The starting design is a 63-residue minibinder that sits against a fungal pectin lyase, pairing its first two strands with the target's backbone.

Starting design: MATIFLQLDARPHRFVRLSRDGDIYYIDVYEAKDDSPDPAGDPLFRATVKDGESATQIIDLTQ

Target: MIVSGWGAAGHVTISNNDFDGATSWSASCNGEHYWVLLLLGAKDYYTFVGNYIHSASGRAPHMGTDQNNAEIIFHGVNNYFKDIGGHAFDIDVGTTVLLEGNYFDAVSTPITTDSLTKSNLYSVVTVDDASGCTASLGYICEWNRLAGSGSFPSSTSSTALSNLAPYKSSLVGHIGVADVPASVLANAGIGKI

Structure prediction before any mutation:
Amino acid sequence: MIVSGWGAAGHVTISNNDFDGATSWSASCNGEHYWVLLLLGAKDYYTFVGNYIHSASGRAPHMGTDQNNAEIIFHGVNNYFKDIGGHAFDIDVGTTVLLEGNYFDAVSTPITTDSLTKSNLYSVVTVDDASGCTASLGYICEWNRLAGSGSFPSSTSSTALSNLAPYKSSLVGHIGVADVPASVLANAGIGKI
Amino acid sequence: MATIFLQLDARPHRFVRLSRDGDIYYIDVYEAKDDSPDPAGDPLFRATVKDGESATQIIDLTQ
């Protein structure tokens, strides 16, 4: 679990981690950890890439808050979410979020409904969504993919793209989403890279 | 700005806290008090990164 501090104005890359939520310490009482990531910073930039998030029940991640003037930019790319009994993304106010090339396998709620109304979100689902990145970001985004998972609707906030455009040189490149499970299983965890 | 690269194996009973005081970023590992992100005590581990620098931290939360 990662909890950000206040007003850092830092760029943090979180990559190639194994977030194993299997636990007897579950707040949801289902053997899956509820508190995976809490990102509540006032001026934070996160690159979240190539991570394995599995056997969890929520907050994977939670980001944003109506307290402390949260201001978070988040690029979630090529992460593998597997066997999540609750929700993965739970996005609150004060956020700008690009989700591309993530693979959701057996995830009950890939993204909460509050995320769709509270955040400046660009979630890449269709070919048109992917192409829509080009004018602002300079590249075609990768689709998110679902296998045996709940709903992950397209959200194409023009505000999300305009907020990301000044940082386009900081956006890491993606691999094809079909390769994400194998790549992440090979590369996530201590000593793998 | 500081750029911090984290590579860690997260476990449910431990968590990483990122914080800042002045020019210093702190990367703290805590044991959780219960099934919530509340510290049981002092940090088990602390690393620092100065503002304007980069660091890679490899933290094994399974220890």

The binder's first strand runs along the target from His11 to Asp18, and its second pairs with target Met1 to Gly5. Loops reach target His33 and Trp35, while the fifth strand rests against target Ile190. All structures and binding effects here are computed, and none has been tested experimentally. Each candidate is compared with its parent, the best design so far.

## Candidate 1

Does Leu6→Phe + Phe15→Val + Asp35→Asn help or harm binding?

It is predicted to harm it. In the parent, Leu6 hydrogen-bonds through its backbone to target Thr13 and Asn17, Phe15 touches target Met1, and Asp35 bonds to the backbone of target Ala27. The candidate has no reliable modelled placement, so contacts cannot explain the decline.

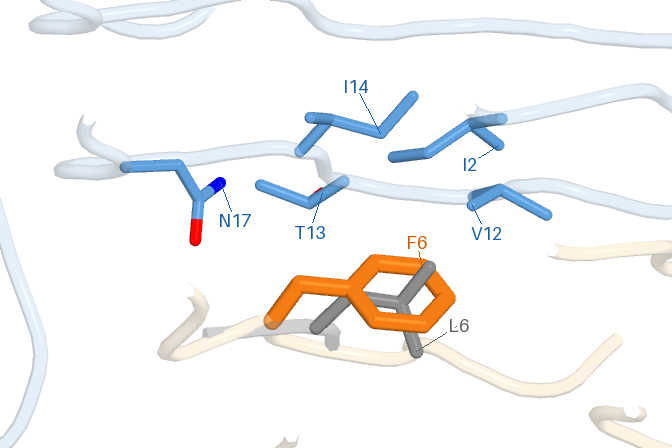
Leu6→Phe is shown near target Val12, Thr13 and Asn17, with the old side chain gray, the new one orange and target residues blue. These views use one predicted model apiece and draw its polar contacts as dashes; only those that persist from model to model count as bonds in the text.

## Candidate 2

How does binding shift, if at all, with Ile4→Asp + Leu8→Ala + Asp35→Pro?

Predicted binding shifts downward. The parent's first strand rests Ile4 against target Val12 and Leu8 against target Asn17. The new arrangement is uncertain, but putting a charge beside valine, shortening a leucine or stiffening the loop at position 35 could each be costly.

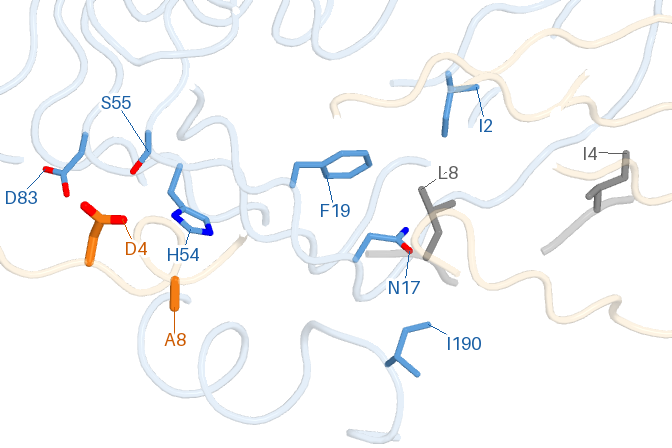
Ile4→Asp + Leu8→Ala is overlaid on the parent's pose, near target Ile2, Asn17 and Phe19.

## Candidate 3

Might Gln7→Asn + Phe15→Met be expected to bind more poorly?

No, better binding is expected, and this becomes the parent. Gln7 only grazes the target, whereas Asn7 hydrogen-bonds to the backbone of target Asn16 and Gly189; the shorter amide may fit the spacing better. On the second strand, flexible Met15 meets target Val3, where Phe15 meets target Met1. Binder Leu8 also gains a backbone bond with target Asp18. Neither substitution can take sole credit.

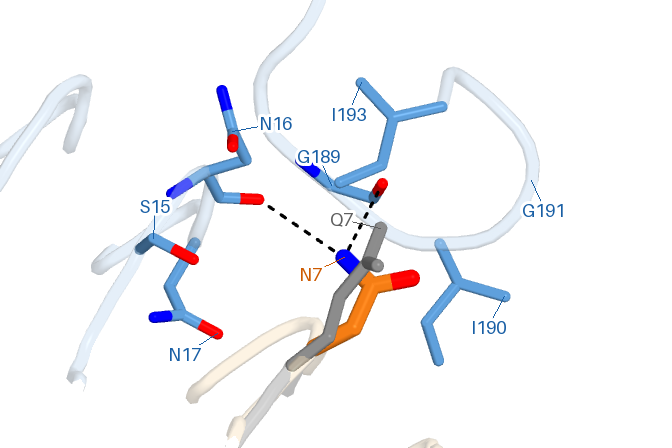
Gln7→Asn is shown with target Asn16, Asn17 and Gly189.

## Candidate 4

If we make Leu6→Ile + Arg11→Lys + Met15→Tyr, do we lose affinity?

Yes, predicted affinity falls. The parent's loop residue Arg11 forms salt bridges with target Asp18 and Asp20, which lysine may span less well despite its matching charge. Branching at position 6 or a ring beside target Val3 could also matter, but the new pose is too uncertain to tell.

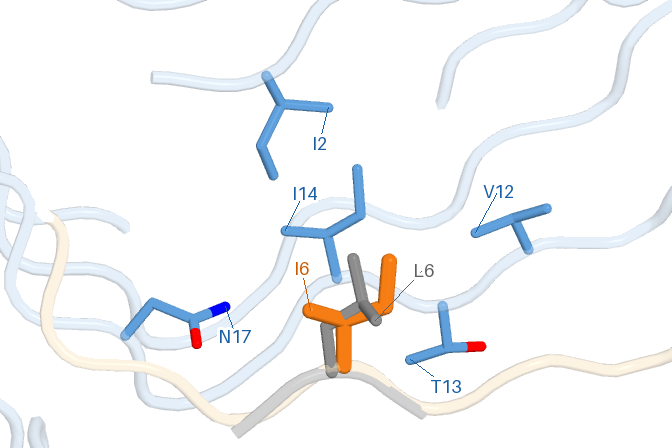
Leu6→Ile is shown with target Ile2, Val12 and Ile14.

## Candidate 5

Is Thr3→His + Phe5→Asn + Ser19→Met predicted to strengthen or weaken binding?

It is predicted to weaken it. Binder Thr3 and Ser19 hardly reach the target in the parent, while Phe5 lies against target Thr13. Losing that ring's broad surface is a plausible cost, though no dependable pose confirms it.

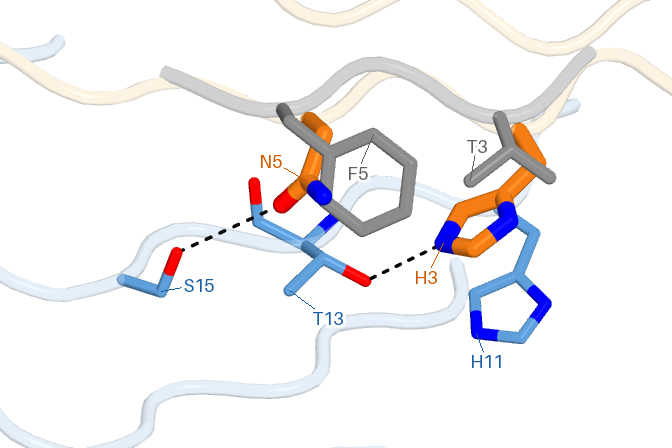
Thr3→His + Phe5→Asn is shown with target His11, Thr13 and Ser15.

## Candidate 6

What is the effect of Asp9→Asn + Arg14→Lys + Gln57→Phe on binding?

It is favourable: predicted binding improves, and all three carry forward. Asn9 keeps the hydrogen bond and packing that Asp9 makes with target Ile190, but removes a negative charge beside target Asp18. Relief of repulsion is a reasonable explanation, although it is not isolated. Lys14 retains the backbone bond to target Met1, and position 57 has no lasting contact either way. Binder Leu6 and Leu18 gain backbone bonds to target Ser15 and Gly5, respectively.

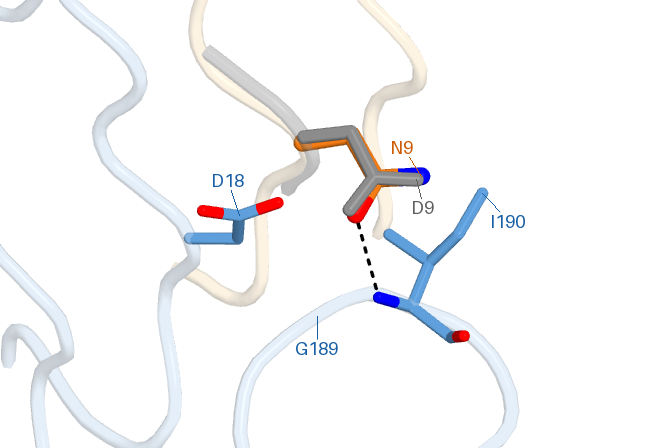
Asp9→Asn is shown with target Asp18, Gly189 and Ile190.

## Candidate 7

Does Met1→Asp + Asn7→Gln help or harm binding?

It harms predicted binding. Binder Met1 lies against target Gly10 and His11, which aspartate only brushes. Gln7 touches target Ile193 but gives up the hydrogen bond to target Asn16. Either loss could contribute.

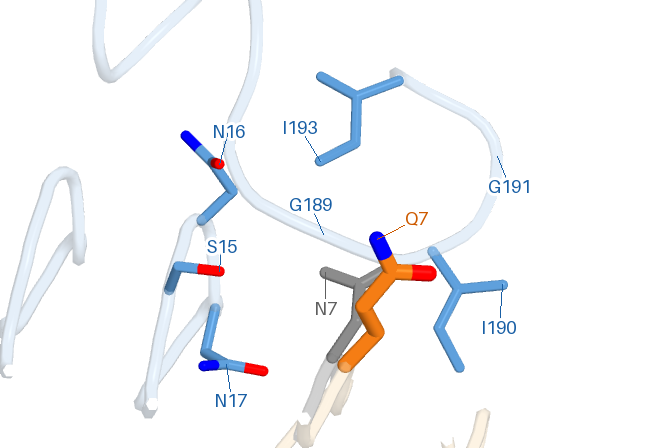
Asn7→Gln is shown with target Asn16 and Ile193.

## Candidate 8

How does binding shift with Ala10→Arg + Arg11→Met + Leu18→Ile?

It shifts sharply downward in the prediction. In the parent, Ala10 fits against target Met1 and Phe19, Arg11 bridges target Asp18 and Asp20, and Leu18 contacts target Ser4, Ala9 and Val12. Crowding, lost charge pairing and altered shape are all possible causes, but the candidate cannot be placed reliably.

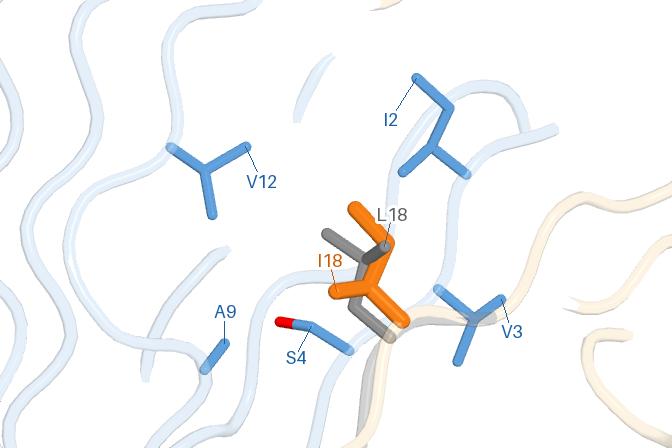
Leu18→Ile is shown with target Ser4, Ala9 and Val12.

## Candidate 9

Might Ala2→Gly + Met15→Phe bind more poorly?

No, predicted binding is similar, and the parent stays. Phe15 keeps contact with target Met1 and Val3 and adds target Trp35, while binder Thr3 picks up target His11. However, Gly2 loses the backbone bond to target His11, and Lys14 loses its own to target Met1. Gains and losses may cancel.

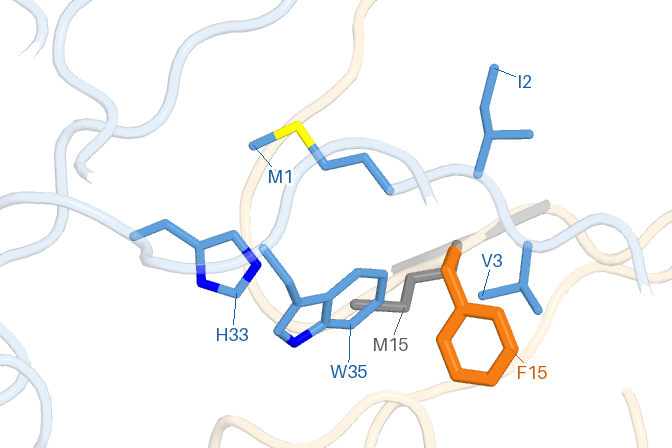
Met15→Phe is shown with target Met1, Val3 and Trp35.

## Candidate 10

If we make Ala2→Leu + Arg17→Lys + Asp60→Ser, do we lose affinity?

Yes, predicted affinity falls steeply. Binder positions 2 and 4 both lose backbone bonds to target His11, suggesting that the first strand frays at its start. Ser60 also largely loses the contact Asp60 makes with target Ile190. Position 17 has little contact before or after.

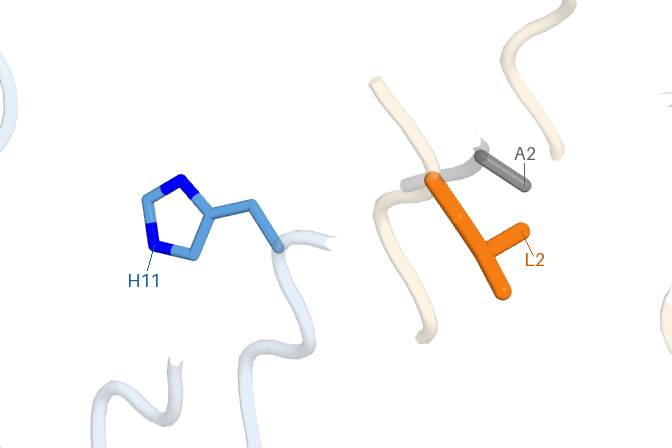
Ala2→Leu is shown beside target His11.

## Candidate 11

Is Leu6→Val + Lys14→Asn + Met15→Lys predicted to strengthen or weaken binding?

It is predicted to weaken it greatly. The shorter Val6 loses packing against target Val12 and the backbone bond to target Ser15. Lys15 still touches target Met1 but leaves target Val3, and Asn14 keeps its backbone bond. Poorer hydrophobic contact on both strands may be responsible.

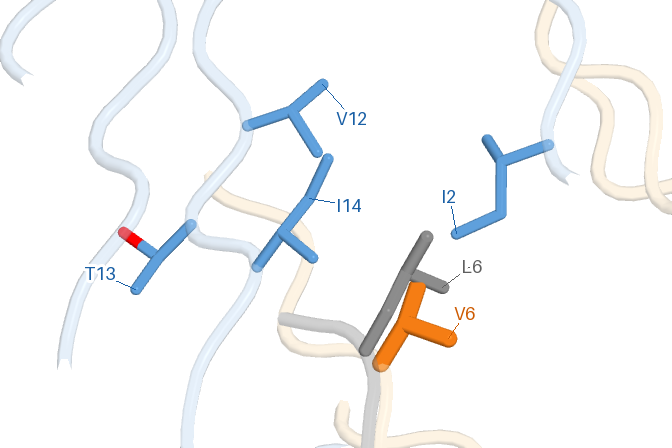
Leu6→Val is shown with target Val12, Thr13 and Ile14.

## Candidate 12

What effect does Arg11→Ala + Pro12→Arg + Met15→Glu have on binding?

It is strongly unfavourable: predicted binding suffers. Ala11 cannot form the salt bridges to target Asp18 and Asp20, and neighbouring Ala10 loses its backbone bond to the latter. Arg12 gives up proline's packing, and Glu15 puts a charge against target Val3. The loop seems to lose its anchor, though the three effects cannot be separated.

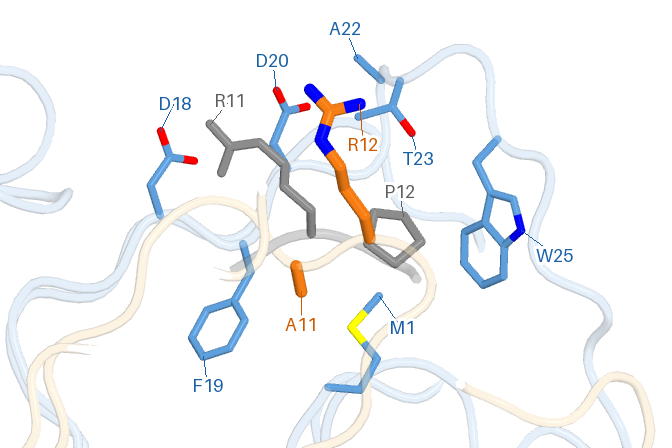
Arg11→Ala + Pro12→Arg is shown with target Asp18, Asp20 and Thr23.

## Candidate 13

Does Pro12→Ser + Arg20→Asn + Ser36→Thr help or harm binding?

It is predicted to help greatly, and this becomes the parent. Where Arg20 simply leans on target Ala8, Asn20 adds backbone pairing with target Trp6 and Ala8 and a side-chain bond to the latter's backbone. Binder Arg17 and Leu18 gain packing against target Trp6 and Ile2, though Leu18 loses its bond to target Gly5. Ser12 keeps only target His33 among proline's partners, and position 36 remains peripheral. A better-seated second strand may explain the gain, but no substitution is tested alone.

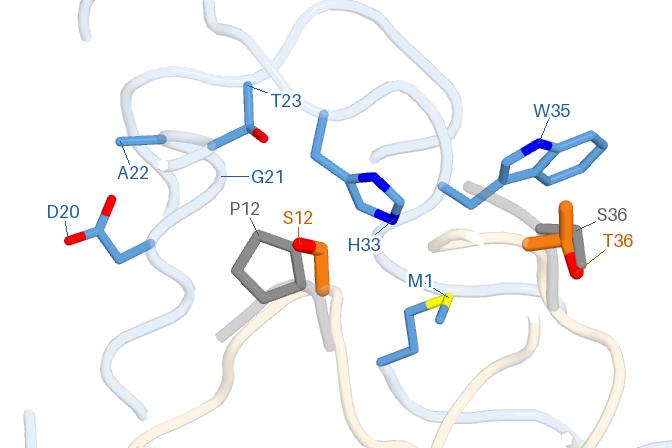
Pro12→Ser + Ser36→Thr is shown with target Met1, His33 and Trp35.

## Candidate 14

How does binding shift with Met1→Asp + Met15→Phe + Ala40→Asp?

Predicted binding shifts far downward. Asp1 hydrogen-bonds to target His11 but leaves target Gly10, Phe15 loses methionine's contacts, and binder Ile4 and Leu6 lose some backbone pairing. Position 40 stays out of contact. Since Phe15 is tolerated in candidate 9, the new charges or the changed parent may matter more than the ring itself.

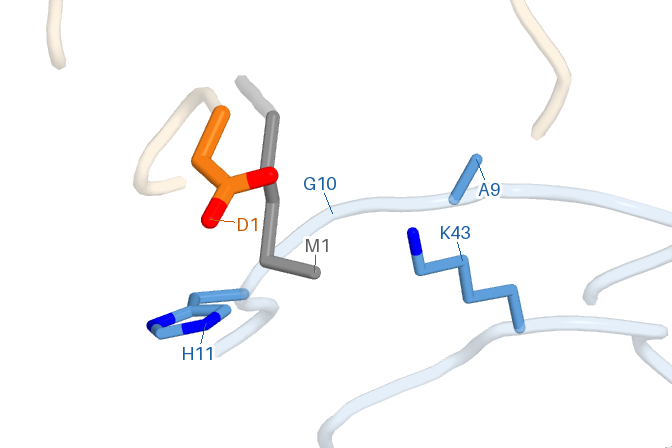
Met1→Asp is shown with target Gly10, His11 and Lys43.

## Candidate 15

Might Leu8→Gln + Ala10→His + Ser12→Gln bind more poorly?

Yes, much poorer binding is expected. Gln8 loses leucine's packing against target Ile2 and Asn17, His10 loses the backbone bond to target Asp18, and Gln12 leaves target His33. Added polarity and bulk may unseat the first strand, since binder Asn7 and Asn9 also lose hydrogen bonds.

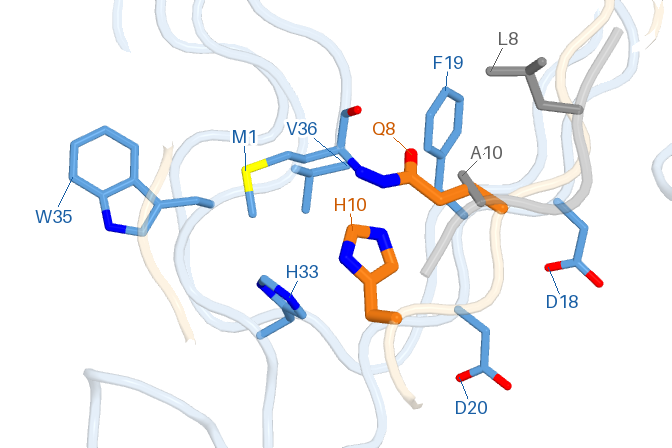
Leu8→Gln + Ala10→His is shown near target Asp18, Phe19 and Asp20, with the parent overlaid on the new pose.

## Candidate 16

If we make Leu6→Phe + Leu8→Val, do we lose affinity?

Yes, predicted affinity drops sharply. Phe6 trades target Val12 for target Ile2 and loses backbone pairing with target Thr13 and Ser15. Val8 keeps only its backbone bond to target Asp18. Both replacements are hydrophobic, which suggests that side-chain shape matters along this strand.

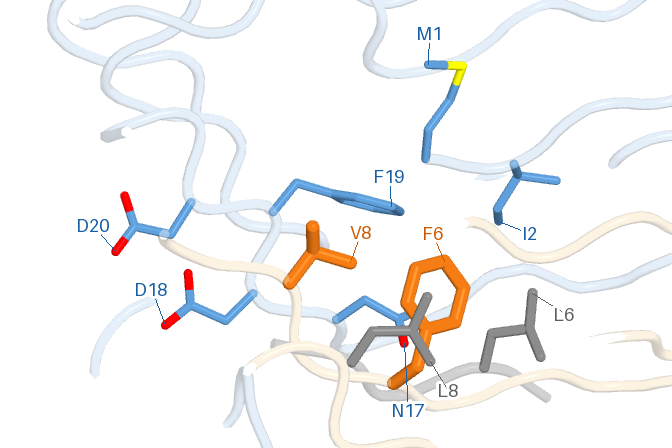
Leu6→Phe + Leu8→Val is shown near target Ile2, Asn17 and Asp18, with the parent overlaid on the new pose.

## What the predictions favor

The best design is candidate 13, predicted to bind far better than the start. It carries Gln7→Asn + Asp9→Asn + Pro12→Ser + Arg14→Lys + Phe15→Met + Arg20→Asn + Ser36→Thr + Gln57→Phe, and its interface is modelled with confidence.

Final design: MATIFLNLNARSHKMVRLSNDGDIYYIDVYEAKDDTPDPAGDPLFRATVKDGESATFIIDLTQ

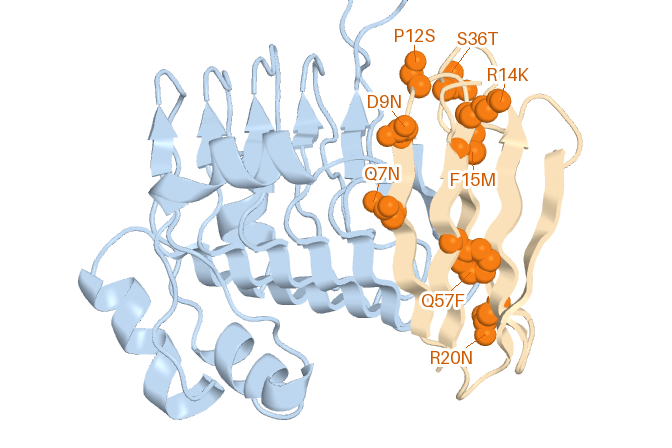
The final complex shows the target in pale blue and the binder in pale orange, with side chains that differ from the start as orange spheres.

The predictions favor two binder strands paired closely with the target's backbone. Because substitutions come in groups, individual preferences remain inferences. The first strand suits hydrophobic Ile4, Leu6 and Leu8 against target Val12 and Ile2, and small Ala10 beside target Phe19. Short, neutral amides at positions 7 and 9 reach the backbone of target Asn16 and Ile190, and Arg11 pairs with target Asp18 and Asp20. The second strand suits a nonpolar residue at 15 near target Met1 and Val3, leucine at 18, and asparagine at 20 beside target Ala8.

The predictions argue against reshaping the leucines, enlarging Ala10 or replacing Arg11. They also disfavor negative charge at binder positions 1 and 9, either charge at 15, and changes that loosen the first strand's backbone pairing.